Q: The starting design is an antibody Fv against a putative phosphoglycerate mutase from Bacillales, with each chain numbered sequentially.

Target: MQITVIRHLPTEWNKKTWLQGRQDIELSQVSEGLLKGIAVNQKVLHKLAPFDLVLASTLQRTHQTANLYGYTYELEGLLDELDFGPFEGVPKKNLIEKYGEVWFENPRELVLGESLKNLEKRIVMFLDKYQKYTNILAFGHGSWIRAMISYANYGDINQMNKIEVVNNACITLSIET

Starting design: VH: QVQLQESGPGLVKPSETLSLTCTVSGFSVSRFPWHWVRQAPGKGLEWLGVIFRALRTVYNTPFTSRLTISVDTSKNQFSLKLSSVTAADTAVYYCARGKFSSIEHWGQGTLVTVSS VL: EIVLTQSPDFQSVTPKEKVTITCRASQSDDNYLHWYQQKPDQSPKLLIKHASFLESGIPSRFSGSGSGTDFTLTINSLEAEDAATYYCQQADGGRTTFGQGTKLEIK

Backbone model:
Amino acid sequence: MQITVIRHLPTEWNKKTWLQGRQDIELSQVSEGLLKGIAVNQKVLHKLAPFDLVLASTLQRTHQTANLYGYTYELEGLLDELDFGPFEGVPKKNLIEKYGEVWFENPRELVLGESLKNLEKRIVMFLDKYQKYTNILAFGHGSWIRAMISYANYGDINQMNKIEVVNNACITLSIET
Amino acid sequence: QVQLQESGPGLVKPSETLSLTCTVSGFSVSRFPWHWVRQAPGKGLEWLGVIFRALRTVYNTPFTSRLTISVDTSKNQFSLKLSSVTAADTAVYYCARGKFSSIEHWGQGTLVTVSS
Amino acid sequence: EIVLTQSPDFQSVTPKEKVTITCRASQSDDNYLHWYQQKPDQSPKLLIKHASFLESGIPSRFSGSGSGTDFTLTINSLEAEDAATYYCQQADGGRTTFGQGTKLEIK
Repeated sequence: MQITVIRHLPTEWNKKTWLQGRQDIELSQVSEGLLKGIAVNQKVLHKLAPFDLVLASTLQRTHQTANLYGYTYELEGLLDELDFGPFEGVPKKNLIEKYGEVWFENPRELVLGESLKNLEKRIVMFLDKYQKYTNILAFGHGSWIRAMISYANYGDINQMNKIEVVNNACITLSIET
Repeated sequence: QVQLQESGPGLVKPSETLSLTCTVSGFSVSRFPWHWVRQAPGKGLEWLGVIFRALRTVYNTPFTSRLTISVDTSKNQFSLKLSSVTAADTAVYYCARGKFSSIEHWGQGTLVTVSS
Repeated sequence: EIVLTQSPDFQSVTPKEKVTITCRASQSDDNYLHWYQQKPDQSPKLLIKHASFLESGIPSRFSGSGSGTDFTLTINSLEAEDAATYYCQQADGGRTTFGQGTKLEIK
């Protein structure tokens, strides 16, 4: 199957480097530069169309992003961002200071608002649930997308924090099913 | 249709290296992951290891010092090398393709006997 | 490392009976369990994935259940062709573990 993922547009918490997780934060004001970025990505999506299925997470920042792209979508809880637990609303640097190298080298060992092993499980469940579809578009989140790329390439999510996925990134993956 | 076929010597001398190749047909070997599993006569399944797309390998703990899994994309094959074999390494060896957390496509298996 | 322990190791069964095989994981983790059938002189065959999802083409008399550390494979109304060895399997961080197997024979 082919899956195209778009990381939601920036929120005020992204600008402050605060971790969001399951907090239902809205998009910040969309700049002219971001509108141009959407237009560039829309040309890519038009070349990839038609999509058999368009998905968004249960969090409103992915819905607002999908609406700005001009897509209707189905909700999928398996696409929800990593639950950062006590680190939600806290600068990312504080999480890195607490966990150090474990965050980068062995994130699967960590338990935040959910275990990172549970994030991996949600990715496996997502891929299995949708494996019969040929071409999927999904509006999702940074940690989820990084974990999926790591899982697809390495067989676990331990490389997720060595992968960069910026806001409004449009990434297409071929997943062998 | 995916087809997996193990090949290699059926007899290997003690202390030598067991070397097997899995030829993949109807499918690209670049469609990871790929597993090796063995079964001693009358015994259960023993997982040996796996190789993922980024060429990351994971080996079952008893084999970490003796086992190498590799891929040859030009021949559409992946392979197993097990060094310093003993009679305990006598088994049917299966190559297989993984799908997420399960193992779905299996080769026919090939018997390798370790004997003088 | 997860150890999977199956019960029983061996069972002699009568056609049309209900058969239950168990698999216990040494640790509770979030990975799903899979079930395989291996008939004599054949390669293993995936029956059930993620504890309860029956693979395409597998007869509906097979079912799976469980979570955490305890899992069950059930054959409702055993048929002669079900004589085989059954294995449970989990994967964790790229590592695969098989149970020791349960052999079913027909009386």

How does the antibody sit?

A: It has no reliably predicted position on the target. All structures and binding outcomes here come from modeled complexes, not measurements. Each step is compared with the baseline, the best design so far.

Q: Were the binder to carry light G93K, in CDR-L3, how would it fare?

A: Likely worse than the baseline. A flexible glycine becomes a long, positive lysine, but neither version is placed reliably enough for contacts to explain the drop. Glycine stays.

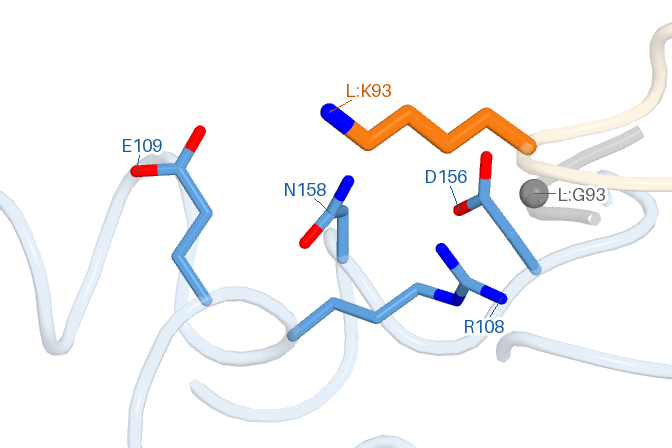
Light G93K with target Arg108, Glu109, Asp156 and Asn158, showing the old side chain in gray, the new in orange and target residues in blue. In every panel, a dashed line is a polar contact in that particular model; only those that persist from model to model count as bonds in the text.

Q: Would it bind better or worse after heavy R56K, in CDR-H2?

A: Worse, by prediction. Lysine keeps the charge but offers fewer hydrogen-bond donors than arginine. With the docking uncertain, the cause is unclear. Arginine stays.

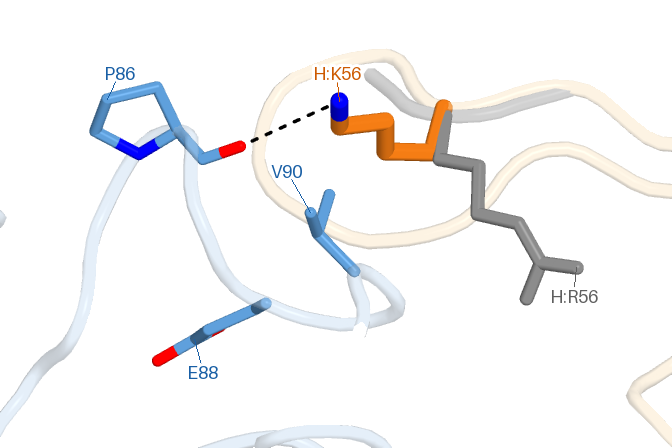
Heavy R56K, with the old binder overlaid on the new pose, beside target Pro86, Glu88 and Val90.

Q: Heavy R31Y, R53H and A54R with light D92E: good idea or bad for binding?

A: Predicted binding drops, so none is kept. They redistribute charge and bulk across CDR-H1, H2 and L3, yet leave no dependable interface to interpret.

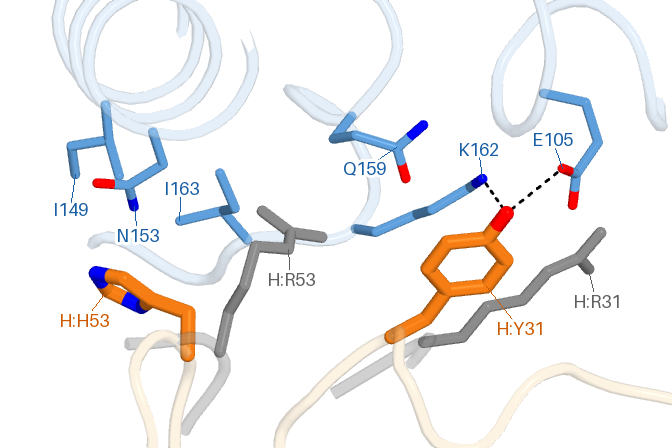
Heavy R53H and R31Y, with the old binder overlaid on the new pose, among target residues including Glu105, Asn153 and Lys162.

Q: True or false: heavy F52S, A54H and R56L with light Y32Q would outperform the baseline.

A: False, it is expected to underperform. Two large aromatics and a positive charge go, and the placement remains unresolved. The baseline stands.

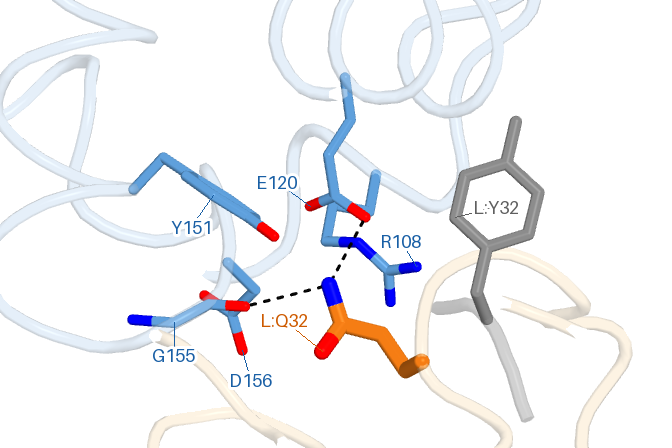
Light Y32Q, with the old binder overlaid on the new pose, near target Arg108, Glu120, Tyr151, Gly155 and Asp156.

Q: Estimate whether heavy F52T with light D92Q, G93R and G94N improves, impairs or maintains binding.

A: It likely impairs it. CDR-L3 becomes more positive and loses two glycines, but there are no trustworthy contacts to show what matters. The starting design remains the baseline.

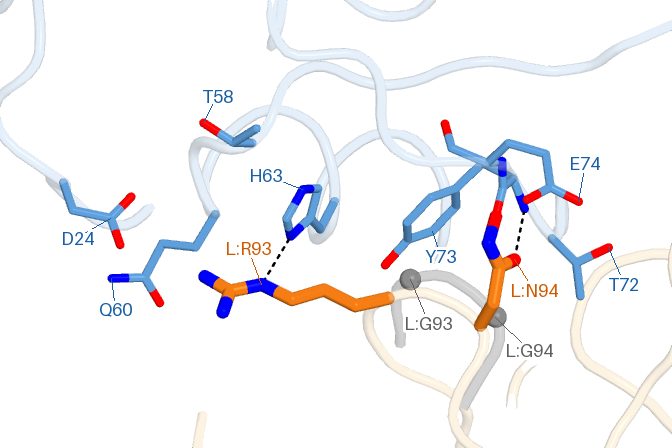
Light G93R and G94N, with the old binder overlaid on the new pose, among target residues including Asp24, His63 and Glu74.

Q: How would the binder fare with light A91Y, in CDR-L3?

A: Far better, the prediction says. With alanine the antibody has no settled position, whereas light Tyr91 rests against target Tyr151 and hydrogen-bonds to the backbone of target Gly155. A ring tipped with a hydroxyl plausibly anchors the complex in a way a methyl group cannot. This becomes the baseline.

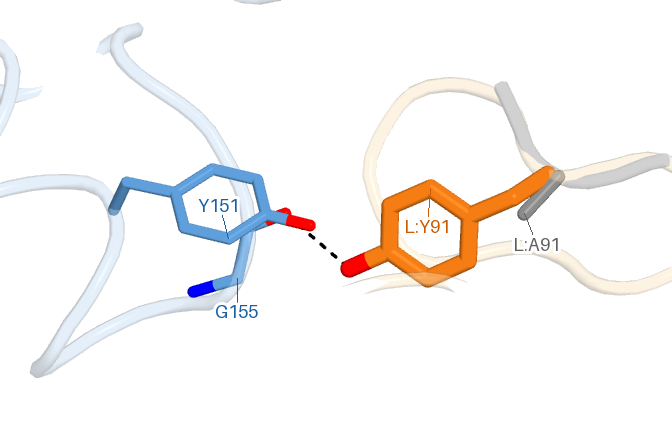
Light A91Y with target Tyr151 and Gly155.

Q: Better or worse after heavy R31N, in CDR-H1?

A: Better, as modeled, and it carries forward. Heavy Arg31 lies against target Glu176 and forms a salt bridge with it. Asparagine keeps the packing without the bridge, so the contacts do not readily explain the gain. Perhaps the shorter side chain is easier to accommodate.

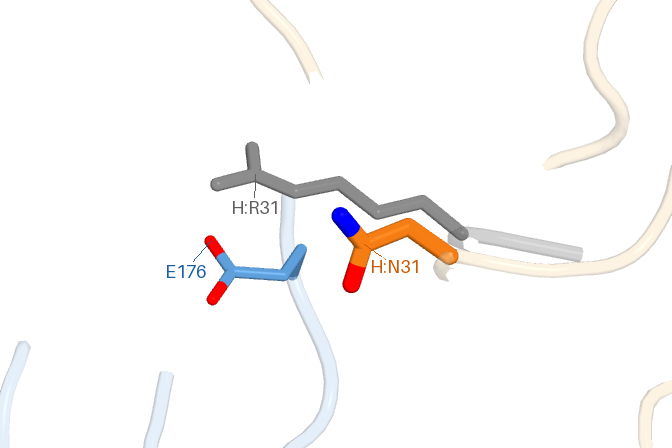
Heavy R31N with target Glu176.

Q: Is light G93W a good idea or a bad one?

A: Predicted binding falls sharply, so glycine stays. Light Gly93 just brushes target Arg108, Gly155 and Asp156, and with tryptophan the antibody loses its defined placement. The loop may need glycine's small size or flexibility, which would also fit the earlier results with lysine and, among other changes, arginine.

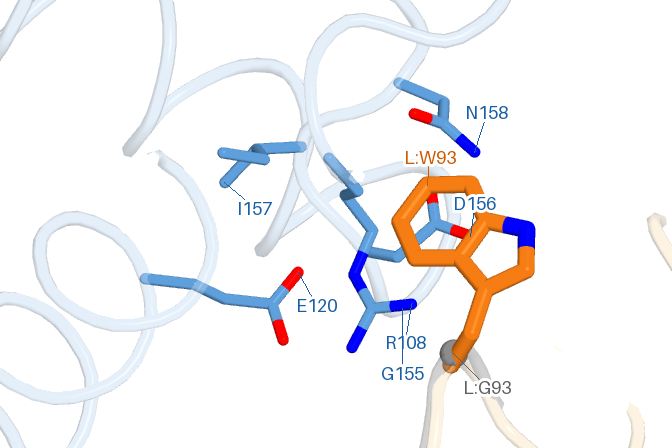
Light G93W, overlaid on the earlier design's pose, among target residues including Arg108, Gly155 and Asp156.

Q: True or false: heavy S101L, in CDR-H3, would beat the baseline.

A: False, it is predicted to do far worse. Heavy Ser101 grazes target Val124 and Tyr151. Leucine might seem suited to those hydrophobic neighbors, but the docking becomes unreliable, suggesting too little room. Serine is retained.

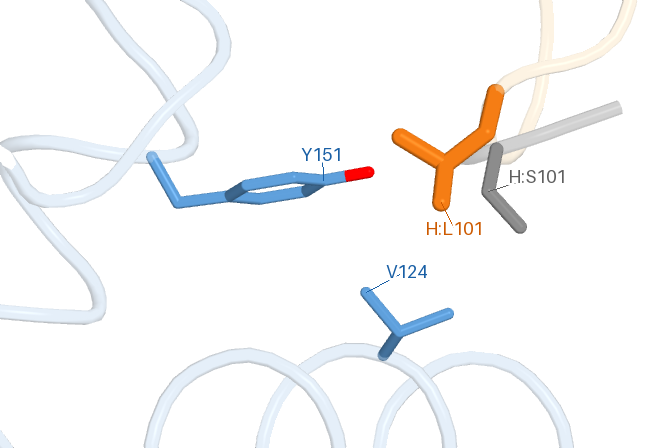
Heavy S101L with target Val124 and Tyr151.

Q: Does light N31E, in CDR-L1, improve, impair or maintain binding?

A: It likely impairs it and is dropped. Both asparagine and glutamate only skim target Lys121, so the new charge gains no salt bridge. Leaving it unpaired may carry a cost, though the contacts do not settle that.

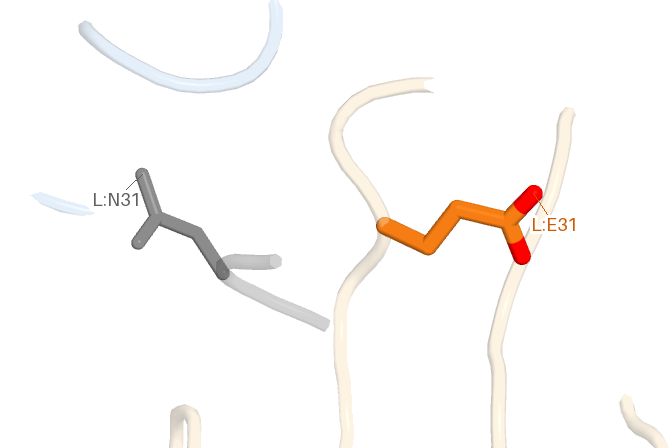
Light N31E, with the old binder overlaid on the new pose and no target residue close enough to draw.

Q: Were it light N31Y instead, how would it fare?

A: Likely on par with the baseline. Tyrosine turns a glancing contact with target Lys121 into packing against Lys121, Val124 and Met125. More contact brings no clear predicted benefit here, so asparagine stays.

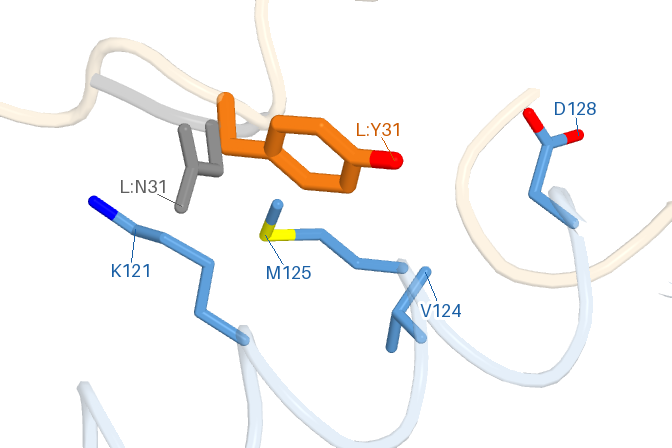
Light N31Y with target Lys121, Val124, Met125 and Asp128.

Q: Would binding be better or worse after heavy F27L and F100Y with light N31S and D92E?

A: Far worse, by prediction. Heavy Leu27 scarcely reaches target Glu176, which the phenylalanine packs against. Heavy Tyr100 keeps the contacts with target Leu127, Asp128 and Ile175 and its backbone hydrogen bond to Tyr151, but loses Gln131.

Light Ser31 has no lasting contact with the target, and light His50 loses a hydrogen bond to target Asp128. Light Glu92 keeps the salt bridge to target Arg108 and adds one to Lys117. The losses may together outweigh that addition, but no single substitution can be blamed. None is kept.

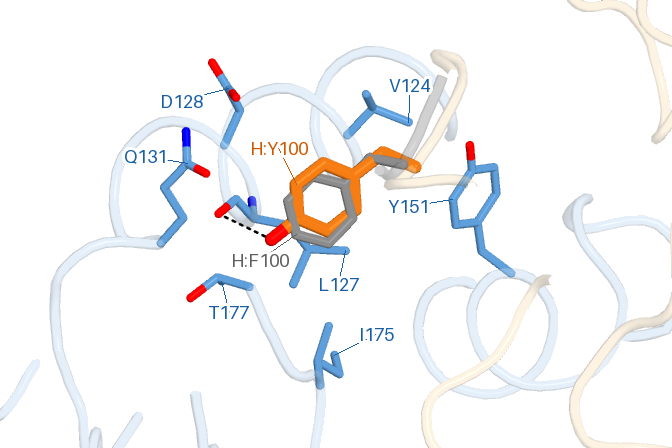
Heavy F100Y among target residues including Leu127, Asp128, Gln131, Tyr151 and Ile175.

Q: Heavy F100H alone: good idea or bad?

A: Computed binding drops, so phenylalanine stays. Histidine retains the backbone hydrogen bond to target Tyr151 and the packing against Leu127, but gives up Asp128, Gln131 and Ile175. Heavy Phe27 and Arg97 also lose their hold on target Glu176, although heavy Arg53 gains a salt bridge to it. The smaller, more polar ring probably fills this largely hydrophobic patch less well.

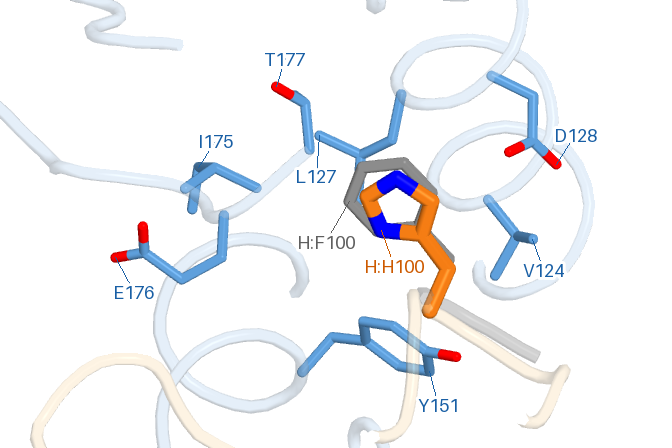
Heavy F100H among target residues including Leu127, Asp128, Tyr151, Ile175 and Glu176.

Q: True or false: heavy S28I, F32S and K99L with light F53K would outperform the baseline.

A: True, it is predicted to bind better, and all four carry forward. In CDR-L2, light Phe53 makes no consistent contact, whereas lysine forms a salt bridge with target Asp128. Heavy Leu99 gives up the lysine's hydrogen bond to target Gln131 but still lies against Thr177.

Heavy Ile28 and Ser32 lightly touch target Glu176, where their predecessors make no steady contact, and heavy Asn31 gains a hydrogen bond to it. The new polar contacts could explain the improvement, but no substitution is tested alone.

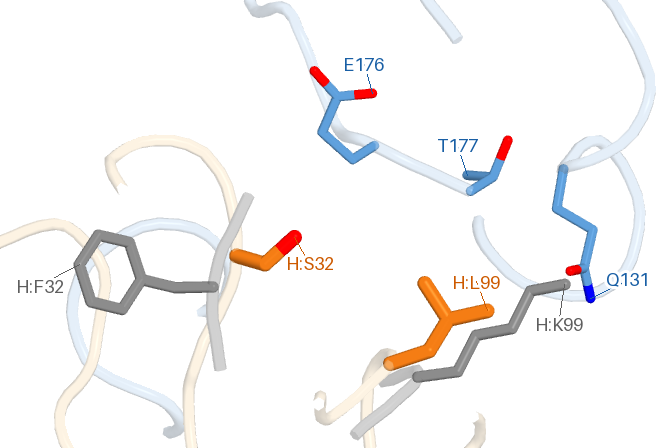
Heavy K99L and F32S with target Gln131, Glu176 and Thr177.

Q: Which design is best overall?

A: That one, which combines heavy S28I, R31N, F32S and K99L with light F53K and A91Y. It has a confidently modeled interface and is predicted to bind far better than the start.

Final design: VH: QVQLQESGPGLVKPSETLSLTCTVSGFIVSNSPWHWVRQAPGKGLEWLGVIFRALRTVYNTPFTSRLTISVDTSKNQFSLKLSSVTAADTAVYYCARGLFSSIEHWGQGTLVTVSS VL: EIVLTQSPDFQSVTPKEKVTITCRASQSDDNYLHWYQQKPDQSPKLLIKHASKLESGIPSRFSGSGSGTDFTLTINSLEAEDAATYYCQQYDGGRTTFGQGTKLEIK

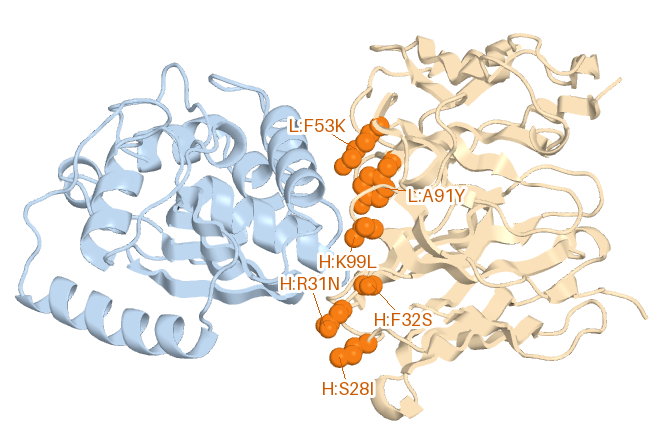
The whole final complex, with the target pale blue, the binder pale orange and side chains that differ from the start as orange spheres.

Q: What does this target want from a binder?

A: The predictions favor two aromatic anchors. Light Tyr91 meets target Tyr151 and the Gly155 backbone, while heavy Phe100 covers target Leu127, Asp128 and Ile175. Beside target Glu176, they prefer a short, polar asparagine to arginine at heavy 31.

Other modeled contacts surround these, though their separate contributions are less certain. Light Lys49 and Lys53 pair with target Asp128, light Asp92 with target Arg108, and heavy Arg56 with target Asp156. Heavy Phe52, Arg53 and Ala54 follow target Asn153 to Gly155 through packing and backbone hydrogen bonds. Heavy Phe27 rests on target Glu176, and light Tyr32 on target Lys121 and Val124.

The predictions argue against bulk in place of light Gly93 or heavy Ser101, histidine at heavy 100, and glutamate at light 31, where neutral asparagine and tyrosine serve about equally well.